Designing a Minibinder Against an Orientia TraA Protein, Substitution by Substitution

The target is the putative conjugal transfer protein TraA from Orientia, the bacterial genus behind scrub typhus; the sequence used here may be only one domain of it. The binder is a minibinder of 68 residues. Every structure and every outcome below is a computed estimate, and only experiments could confirm any of them.

Target sequence: MSYLKIRKVQYFYNQSIPLYFSKSTEVQIVKKYLETHRGIDCFAMNSDLRASIVLNTDTQENYPAFTAFLRNAKGEVTGAQVMYLNSKTGDKADISVPSRAFGKSRAFGKISGSFVRISQWNPSNPPITIITEGVETALSLKPIDGKIIAGVDVHNFKNLLQEKKSS

Starting binder: MEEIEIGVRLRADEIEVIARNKSKKIVRKFRNLQKKLKKEYPEEDRASFEPGIAKELAKEIEKILKEL

Predicted structure:
Amino acid sequence: MSYLKIRKVQYFYNQSIPLYFSKSTEVQIVKKYLETHRGIDCFAMNSDLRASIVLNTDTQENYPAFTAFLRNAKGEVTGAQVMYLNSKTGDKADISVPSRAFGKSRAFGKISGSFVRISQWNPSNPPITIITEGVETALSLKPIDGKIIAGVDVHNFKNLLQEKKSS
Amino acid sequence: MEEIEIGVRLRADEIEVIARNKSKKIVRKFRNLQKKLKKEYPEEDRASFEPGIAKELAKEIEKILKEL
């Protein structure tokens, strides 16, 4: 059962568009969100931060979306976080649904133990790993030299910081 | 050389930084940076902050790294 959910997320990954494809409408909307609304410009070469068109099952509408994909320690895509955007403004979509705490974002697949790769492992002495909850927080910290990952939710953030979690 | 882990979390009234290696754990909370973020961007949620606030946070993280 969880294997089928992971395969669905991997299919979703393959259908999404990397942000360096500047002519895609979805990419242009995501770049407007990050650059104009959030003041973030260090994202384009990250292959796991992407653009999609995604159905929101609560509204039954398709949205352009900023998508962040989570990988396990083996490097396999297992999960995704989707931020629904307004196609006209590029800001977060105006979604108010009672079934989700944050109606403007949604997670798919397996999140626990996986993470979004924001910045590459560095060989600095000592090696530094920066773990955030939010993807946008992680992007804002990229000037810091180190490996940067995001857990996307608080439970996974705490799980990634557990002492028994070793490489 | 021991690996250093740094956890960064935006909370309602503070930015929380947890820095550790094998033998030490340091927790710092930055209320002034969070107030600057709320004052500069009152309509924003807790998910991110202005690049200028990120630069200030990076300076504080460097100070914490020296304590380890």
């Amino acid at each position: 059962m969880s294997y089928l959910k992971i395969r669905k997320v991997q299919y979703f990954y393959n259908q999404s568009i990397p942000l360096y494809f500047s002519k895609s409408t979805e990419v242009q909307i995501v770049k407007k969100y990050l650059e104009t609304h959030r003041g973030i410009d260090c994202f384009a070469m990250n292959s796991d931060l992407r653009a999609s068109i995604v159905l929101n099952t609560d509204t039954q509408e398709n949205y352009p979306a900023f998508t962040a994909f989570l990988r396990n320690a083996k490097g396999e895509v297992t999960g995704a976080q989707v931020m629904y955007l307004n196609s006209k403004t590029g800001d977060k979509a105006d979604i108010s649904v009672p079934s989700r705490a944050f109606g403007k974002s949604r997670a798919f697949g397996k999140i626990s133990g996986s993470f979004v790769r924001i910045s590459q492992w560095n060989p600095s002495n000592p090696p530094i790993t920066i773990i955030t909850e939010g993807v946008e927080t992680a992007l804002s910290l990229k000037p810091i030299d180190g490996k940067i990952i995001a857990g996307v939710d608080v439970h996974n953030f705490k799980n990634l910081l557990q002492e028994k979690k070793s490489s | 050389m021991e690996e250093i882990e740094i956890g960064v979390r935006l909370r309602a009234d503070e930015i929380e930084v947890i820095a550790r290696n094998k033998s030490k754990k340091i927790v710092r909370k930055f209320r002034n940076l969070q107030k600057k973020l709320k004052k500069e961007y009152p309509e924003e949620d807790r998910a991110s902050f202005e690049p200028g606030i990120a630069k200030e946070l990076a300076k504080e993280i460097e100070k914490i790294l020296k304590e380890l």

The site on the target centers on an exposed strand, Ile128 to Thr132, led into by a loop containing Pro126 and Pro127. Around it sit a helix with Glu136, Thr137, Ser140 and Leu141, another with Val154, Phe157 and Leu161, and a polar patch at His37 and Arg38. Lys164 and Lys165 lie at the edge.

The starting binder meets this site with two elements. Its first strand, residues 4 to 9, pairs backbone to backbone with the target strand. Its second helix, roughly residues 44 to 65, lies over Arg38, Thr137, Ser140, Leu141 and Ile144. Arg20, on the binder's second strand, reaches Leu161.

In each round, one or more substitutions are made in the best design so far, called the parent. A variant replaces the parent only if it is predicted to bind better.

Round 1. Carrying isoleucine 4 to leucine and arginine 20 to serine, the binder is probably no different from the parent, which stays in place. Leu4 keeps the old residue's contacts with target Pro126 and Ile128, along with the backbone hydrogen bonds to Pro127 and Thr129. Ser20 gives up arginine's hydrogen bond to the backbone of Leu161 and comes only near Lys165. Leucine probably works at position 4 because it is as greasy as isoleucine and similar in size.

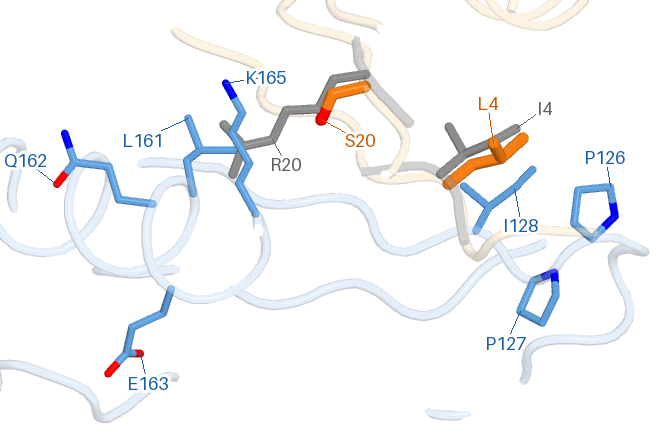
Binder substitutions isoleucine 4 to leucine and arginine 20 to serine, old side chains gray and new ones orange, with target residues including Pro126, Ile128, Leu161 and Lys165 in blue. The close-ups each come from a single predicted structure, whose polar contacts are dashed; the description keeps to bonds found in a majority of the models.

Round 2. Glutamate 2 to asparagine, isoleucine 6 to proline and valine 8 to alanine are together expected to weaken the complex severely, so the parent is kept. In the parent, Ile6 and Val8 both pair with the target strand through their backbones, while their side chains cover target Ile130 and Leu141. The variant has no trustworthy docked arrangement. Proline is a likely contributor, since its backbone has no hydrogen to donate to a neighboring strand, but the three changes can't be separated.

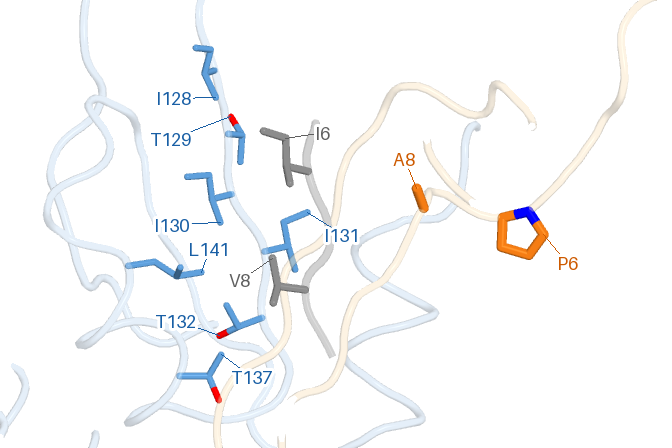
Valine 8 to alanine and isoleucine 6 to proline, laid onto the earlier design's pose, near target Ile128 to Thr132, Thr137 and Leu141.

Round 3. Tried together: glutamate 5 to asparagine, isoleucine 6 to alanine and arginine 20 to lysine; binding drops sharply, per model, and the parent is unchanged. Ile6 had covered target Ile130, Arg20 had held the backbone of Leu161, and Glu5 had only grazed Thr129 and Leu161. The new complex can't be placed reliably. Alanine is much smaller than isoleucine and may leave Ile130 poorly covered, though no single change can be blamed.

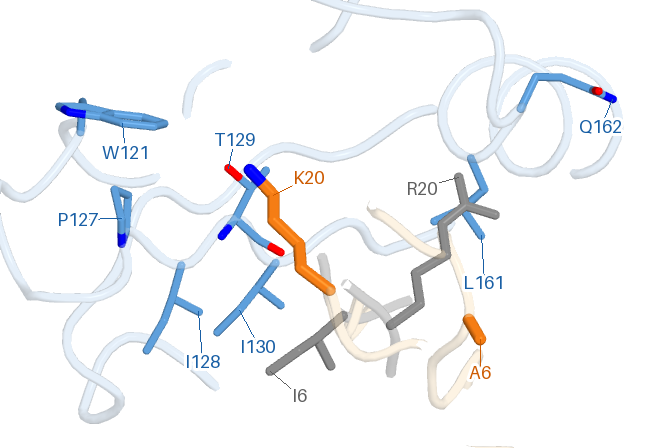
Isoleucine 6 to alanine and arginine 20 to lysine, laid onto the earlier design's pose, near target Thr129, Ile130, Leu161 and Gln162.

Round 4. The model suggests that alanine 47 to lysine, alanine 54 to arginine and glutamate 62 to glutamine leave affinity for the target higher than before, and all three carry forward in a new parent. Lys47 forms a salt bridge with target Asp91. Arg54 still packs on Ser140 and adds a hydrogen bond to the backbone of Arg38, despite the like charge there. Gln62 now packs on Ile144, where glutamate had no steady contact. Longer polar side chains probably suit this helix's mixed surroundings, but the credit is shared.

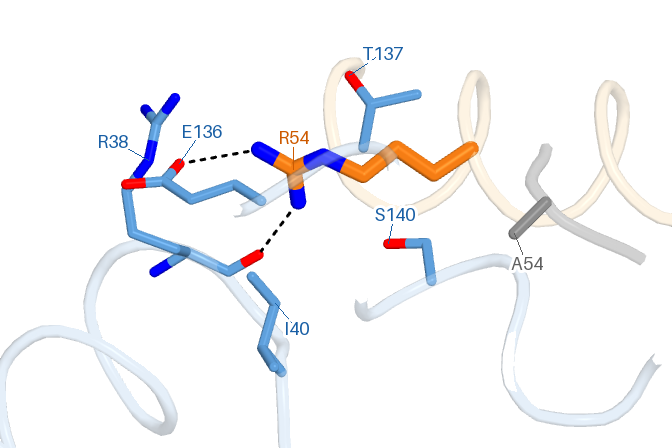
Alanine 54 to arginine on the binder's second helix, near target Arg38, Ile40, Glu136, Thr137 and Ser140.

Round 5. Valine 8 to threonine was evaluated for its effect on binding, and the predicted call is strongly favorable; threonine 8 joins the parent. The backbone hydrogen bonds to target Ile131 and Glu133 remain. What changes is the side chain's partner, from greasy Leu141 to polar Thr132. Threonine is close to valine in size but carries a hydroxyl, which may suit that neighbor better. Elsewhere, binder Leu10 gains contact with Thr137, while Lys47 loses its salt bridge with Asp91.

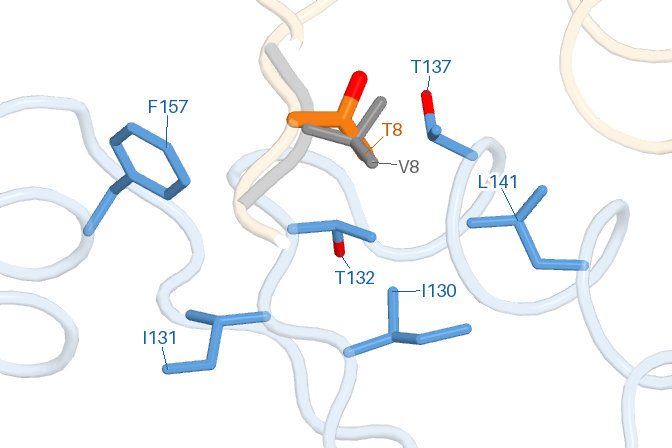
Valine 8 to threonine on the binder's first strand, near target Ile131, Thr132, Thr137 and Leu141.

Round 6. Versus the parent, the variant with proline 51 to asparagine is probably much the weaker binder, and it is set aside. Locally this is hard to see: Asn51 still packs on target Arg38, as proline did, and adds a hydrogen bond to that residue's backbone. Losses appear on the first strand instead, where Thr8 no longer pairs with Glu133 and Ile4 leaves Pro126. The contacts do not explain why a change on the helix should cost so much.

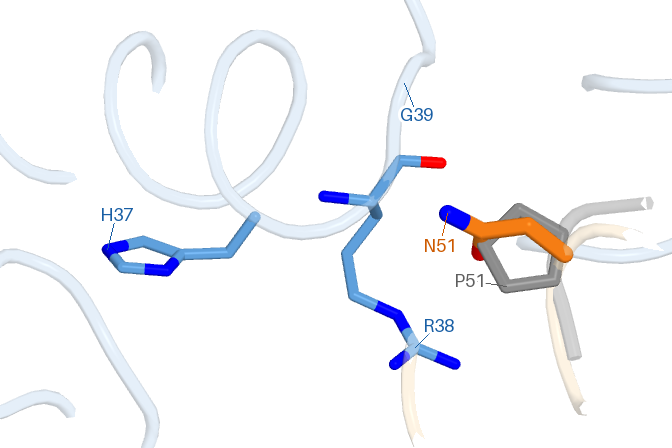
Proline 51 to asparagine on the binder's second helix, near target His37, Arg38 and Gly39.

Round 7. Carrying phenylalanine 49 to leucine, the binder is probably far weaker than the parent, which stands. Phe49 has no steady contact with the target in the parent, and the variant yields no dependable pose to compare. The interface therefore gives no direct reason. Leucine is greasy too but lacks the aromatic ring, so the ring may matter to the binder's own packing.

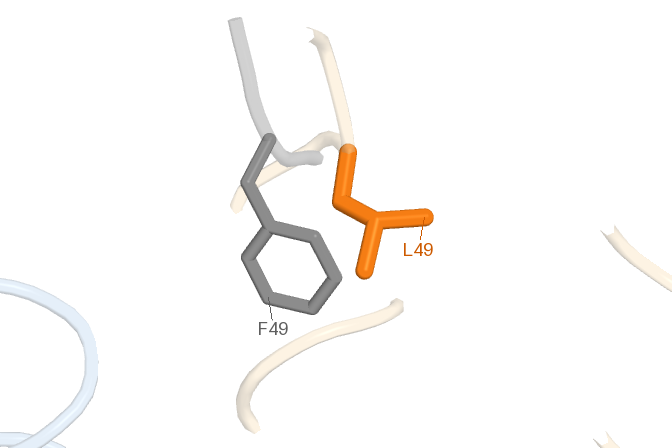
Phenylalanine 49 to leucine on the binder's second helix, with no target residue close enough to be drawn.

Round 8. Arginine 20 to isoleucine with isoleucine 26 to valine is expected to weaken the complex greatly, leaving the parent as it was. Arg20 had hydrogen-bonded to the backbone of target Leu161 and packed on Leu161 and Lys165; Ile20 has no steady contact. Residue 26 touches nothing on the target either way. An isoleucine side chain cannot hydrogen-bond, but that can't be the whole story, because serine at 20 also lost this bond in round 1 at no predicted cost.

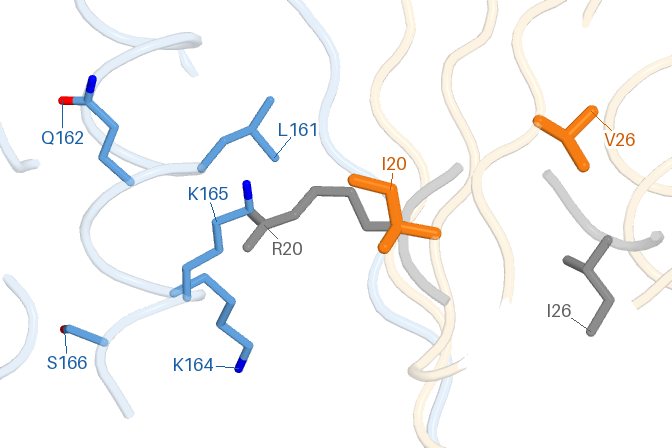
Arginine 20 to isoleucine and isoleucine 26 to valine, near target Leu161, Gln162, Lys164 and Lys165.

Round 9. Tried arginine 54 to tyrosine; binding falls steeply, per model, and arginine remains in the parent. Arg54 forms a salt bridge with target Glu136 and packs on Thr137 and Ser140. Tyr54 touches only Thr137, and the whole binder settles in a different pose. Tyrosine is bulky, aromatic and uncharged, so it can't replace the salt bridge, which is a plausible part of the loss.

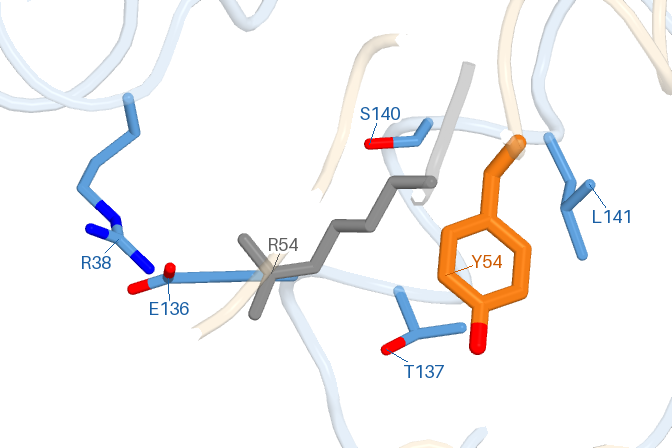
Arginine 54 to tyrosine on the binder's second helix, near target Arg38, Glu136, Thr137, Ser140 and Leu141.

Round 10. The model suggests that isoleucine 4 to tyrosine leaves affinity for the target much lower than before, so isoleucine stays. In the parent, Ile4 packs on target Pro126 and its backbone bonds with Pro127 and Thr129. With tyrosine, the docked position becomes too uncertain to read. Leucine was tolerated here in round 1, so the trouble may be tyrosine's larger, aromatic side chain.

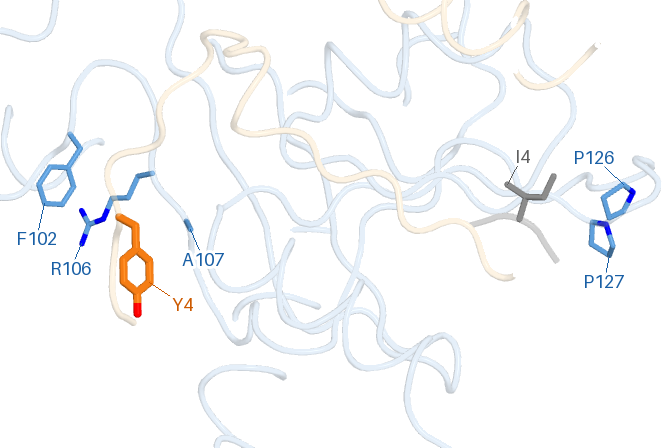
Isoleucine 4 to tyrosine, laid onto the earlier design's pose, near target Phe102, Arg106, Pro126 and Pro127.

Round 11. Isoleucine 6 to leucine was evaluated for its effect on binding, and the predicted call is strongly unfavorable; the parent keeps its isoleucine. Ile6 pairs with target Thr129 and Ile131 through its backbone and covers Ile130 with its side chain. The leucine variant can't be docked with any certainty. The two residues are equally greasy, so shape is the likelier issue: isoleucine branches right beside the backbone, a form that suits strands.

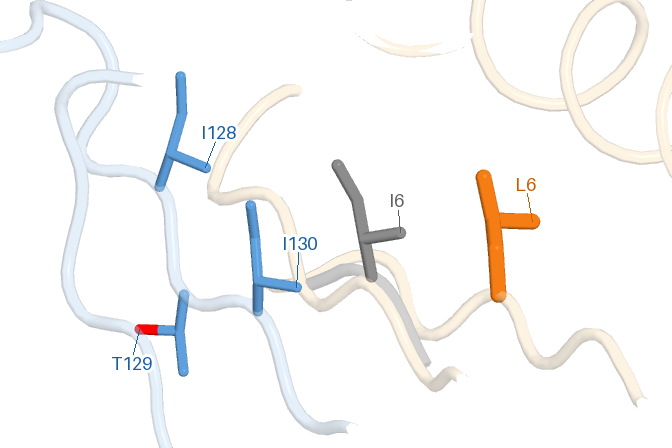
Isoleucine 6 to leucine, laid onto the earlier design's pose, near target Ile128, Thr129 and Ile130.

Round 12. Versus the parent, the variant with isoleucine 4 to histidine, glutamate 5 to phenylalanine and arginine 54 to tyrosine is probably a far weaker binder, and nothing carries over. Glu5 had been packing on target Ile131, Leu161 and Lys164, and Arg54 had bridged to Glu136. No clear pose emerges for the variant. Tyrosine 54 was already predicted to be very costly alone, so it may account for much of this, and the other two changes can't be judged.

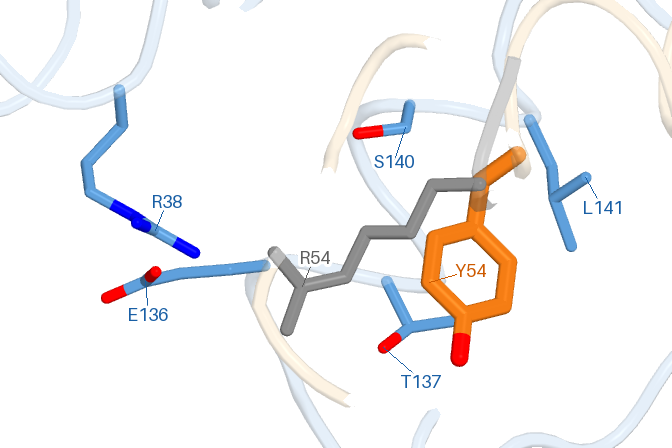
Arginine 54 to tyrosine, near target Arg38, Glu136, Thr137, Ser140 and Leu141.

Round 13. Carrying isoleucine 6 to glycine, arginine 9 to leucine and glutamate 16 to glutamine, the binder is probably much weaker than the parent, which is retained. Arg9 had formed a salt bridge with target Glu133 and packed on Val154 and Phe157; Leu9 only brushes Ile128. Gly6 has no steady contact. In a shifted pose, Gln16 takes over backbone pairing with Ile131. Uncharged leucine can't answer Glu133, and glycine has no side chain to cover Ile130, but their shares are unknown.

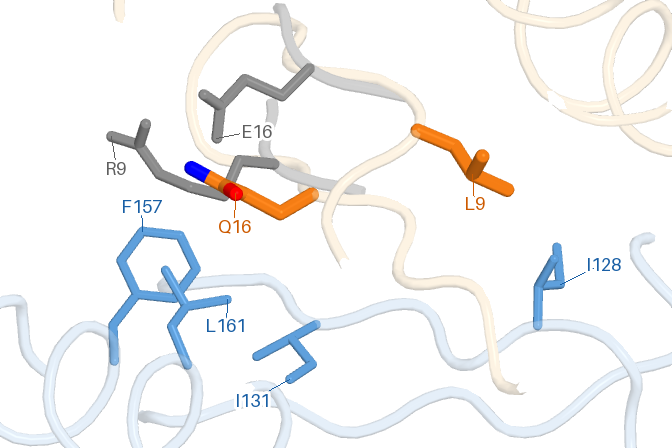
Glutamate 16 to glutamine and arginine 9 to leucine, with the old binder laid onto the new pose, near target Ile128, Ile131, Phe157 and Leu161.

Round 14. Threonine 8 to lysine is expected to weaken the complex drastically, and threonine stays in the parent. Thr8 packs on target Thr132 while its backbone bonds with Ile131 and Glu133. The lysine variant gives no pose firm enough to show what replaces this. Lysine is far longer than threonine and charged, which probably fits poorly in a spot where a compact side chain sits.

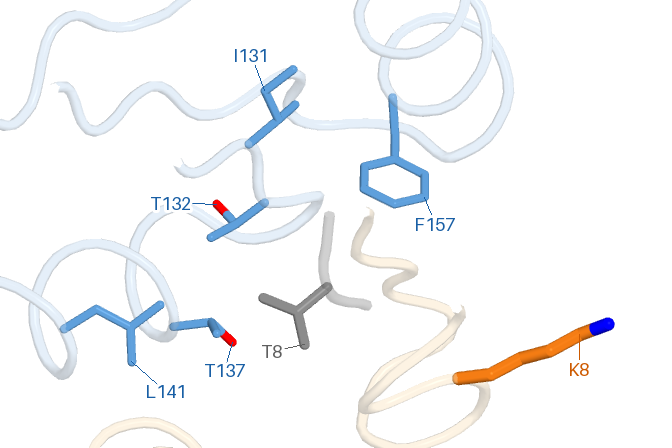
Threonine 8 to lysine, laid onto the earlier design's pose, near target Ile131, Thr132, Thr137, Leu141 and Phe157.

Round 15. Tried lysine 55 to glutamate; binding holds about steady, per model, and the parent is not replaced. Lys55 merely grazes target Gly39, and Glu55 has no steady contact. Some packing disappears nearby and farther off, including Pro51 on Arg38 and Arg54 on Glu136, without a clear predicted penalty. With so little contact to lose, reversing the charge here probably matters little.

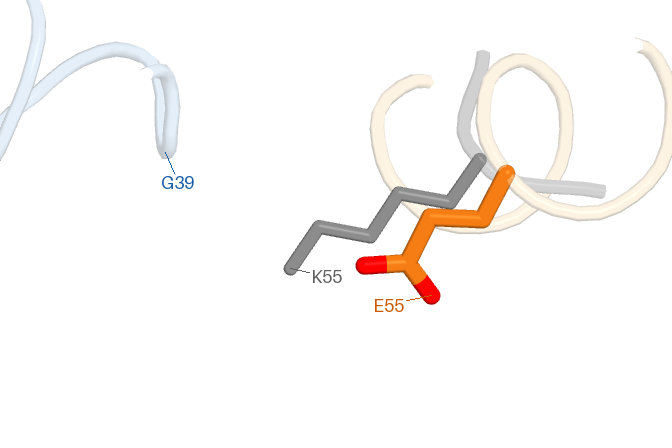
Lysine 55 to glutamate on the binder's second helix, near target Gly39.

Round 16. The model suggests that isoleucine 4 to leucine, proline 51 to arginine and leucine 65 to isoleucine leave affinity for the target about where it was, so the parent holds. Leu4 keeps its backbone bonds but trades Pro126 for Ile128. Arg51 still packs on Arg38 and hydrogen-bonds to the backbone of Thr36. Ile65 keeps Ile128 and adds Ile144. Against that, Arg54 loses its salt bridge with Glu136. Gains and losses may simply offset each other.

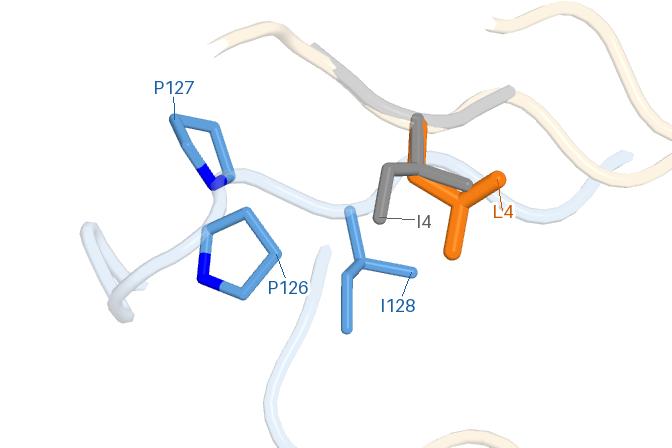
Isoleucine 4 to leucine on the binder's first strand, near target Pro126, Pro127 and Ile128.

Round 17. Serine 48 to aspartate, leucine 57 to isoleucine and isoleucine 61 to arginine were evaluated together, and the predicted call is strongly unfavorable; the parent is unaltered. Leu57 packs on target Leu141, and Ile61 on Leu141 and Ile144, while Ser48 has no steady contact. The variant can't be placed with assurance. Arginine 61 would put a charge against two greasy residues, a likely problem, though the trio was never split.

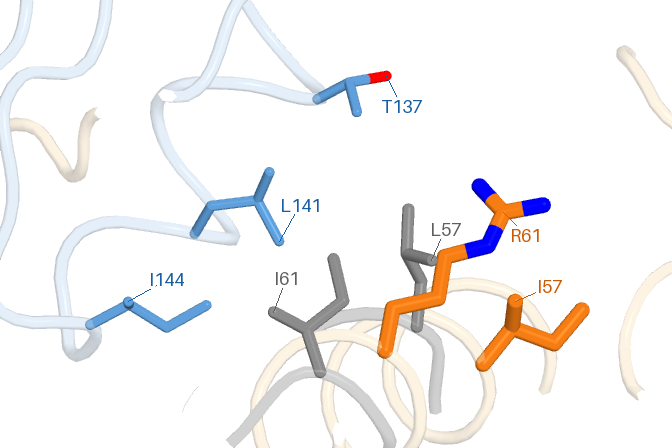
Isoleucine 61 to arginine and leucine 57 to isoleucine, laid onto the earlier design's pose, near target Thr137, Leu141 and Ile144.

Round 18. Versus the parent, the variant with glutamate 5 to aspartate and arginine 9 to methionine is probably a much weaker binder, and neither change is kept. Arg9 bridges to target Glu133 and packs on Val154 and Phe157; Glu5 packs on Ile131, Leu161 and Lys164. The new pose is too unsure to interpret. Methionine can pack but carries no charge for Glu133, which may hurt, while the shorter aspartate may add to the loss.

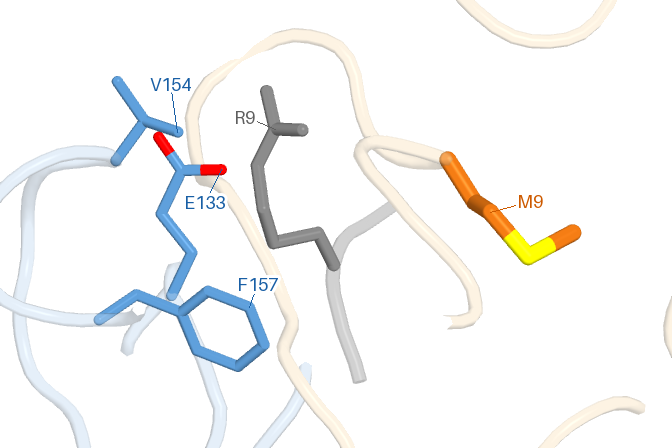
Arginine 9 to methionine, laid onto the earlier design's pose, near target Glu133, Val154 and Phe157.

Round 19. Carrying glutamate 5 to isoleucine and proline 51 to asparagine, the binder is probably stronger than the parent, and both changes are adopted. Ile5 keeps its packing on target Lys164 but leaves Ile131 and Leu161. Asn51 packs on Arg38, hydrogen-bonds to it, and also bonds to the backbone of His37. Asparagine's polar side chain suits that patch, yet alone it was predicted to be very harmful in round 6. The benefit thus seems to depend on isoleucine 5 or on the pairing, and isoleucine 5 was never tried alone.

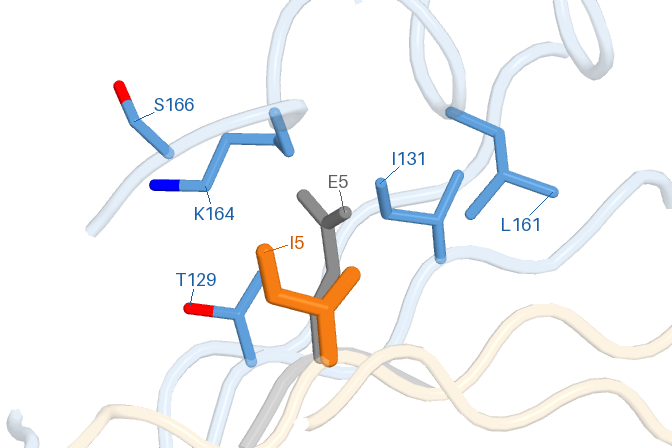
Glutamate 5 to isoleucine on the binder's first strand, near target Thr129, Ile131, Leu161 and Lys164.

The round 19 variant is the best design overall, predicted to bind far better than the starting one. It differs by isoleucine 5, threonine 8, lysine 47, asparagine 51, arginine 54 and glutamine 62.

Final binder: MEEIIIGTRLRADEIEVIARNKSKKIVRKFRNLQKKLKKEYPEEDRKSFENGIRKELAKEIQKILKEL

In its model, the first strand pairs with target residues 127 to 133, Arg9 and Arg11 both bridge to Glu133, and the second helix runs from Arg38 to Ile144.

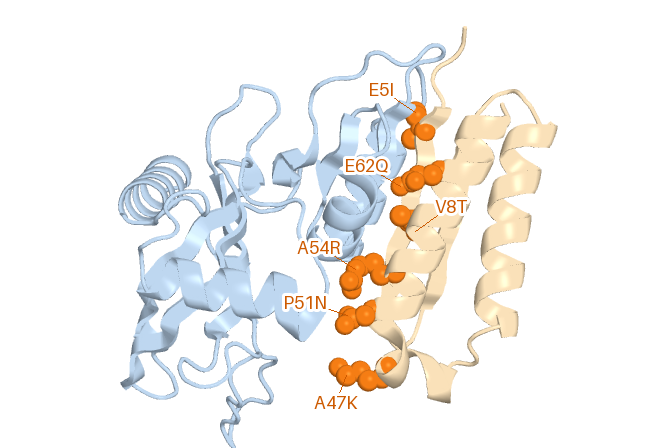
The whole final complex, target pale blue and binder pale orange, with the side chains that differ from the starting design shown as orange spheres.

What this target wants from a binder, as far as the predictions go, is first a well-formed strand beside Ile128 to Thr132. Position 6 looks the strictest: isoleucine is favored over leucine, and proline, alanine and glycine all appeared in failing combinations. Position 4 accepts isoleucine or leucine, while tyrosine is disfavored. Position 8 favors compact, polar threonine over valine, and strongly over lysine. At position 9 the predictions lean toward arginine, which can answer Glu133, though leucine and methionine were tested only alongside other changes.

On the helix, position 54 favors arginine over tyrosine, near Glu136 and Ser140. Positions 57, 61 and 65 face Leu141, Ile144 and Ile128 and probably want greasy side chains; a charge at 61 is best avoided, although that evidence comes from a combination. Phenylalanine 49 is worth keeping even though it barely meets the target. Position 55 looks forgiving.

Two positions call for caution. Asparagine at 51 is predicted to help only alongside isoleucine 5, so it shouldn't be copied alone. At position 20, arginine makes useful-looking contacts, but serine was tolerated in one pairing, while lysine and isoleucine appeared in failing ones. The broad lesson the predictions favor is to protect the strand pairing first, match charge to Glu133 and Glu136, and keep greasy side chains against Leu141 and Ile144.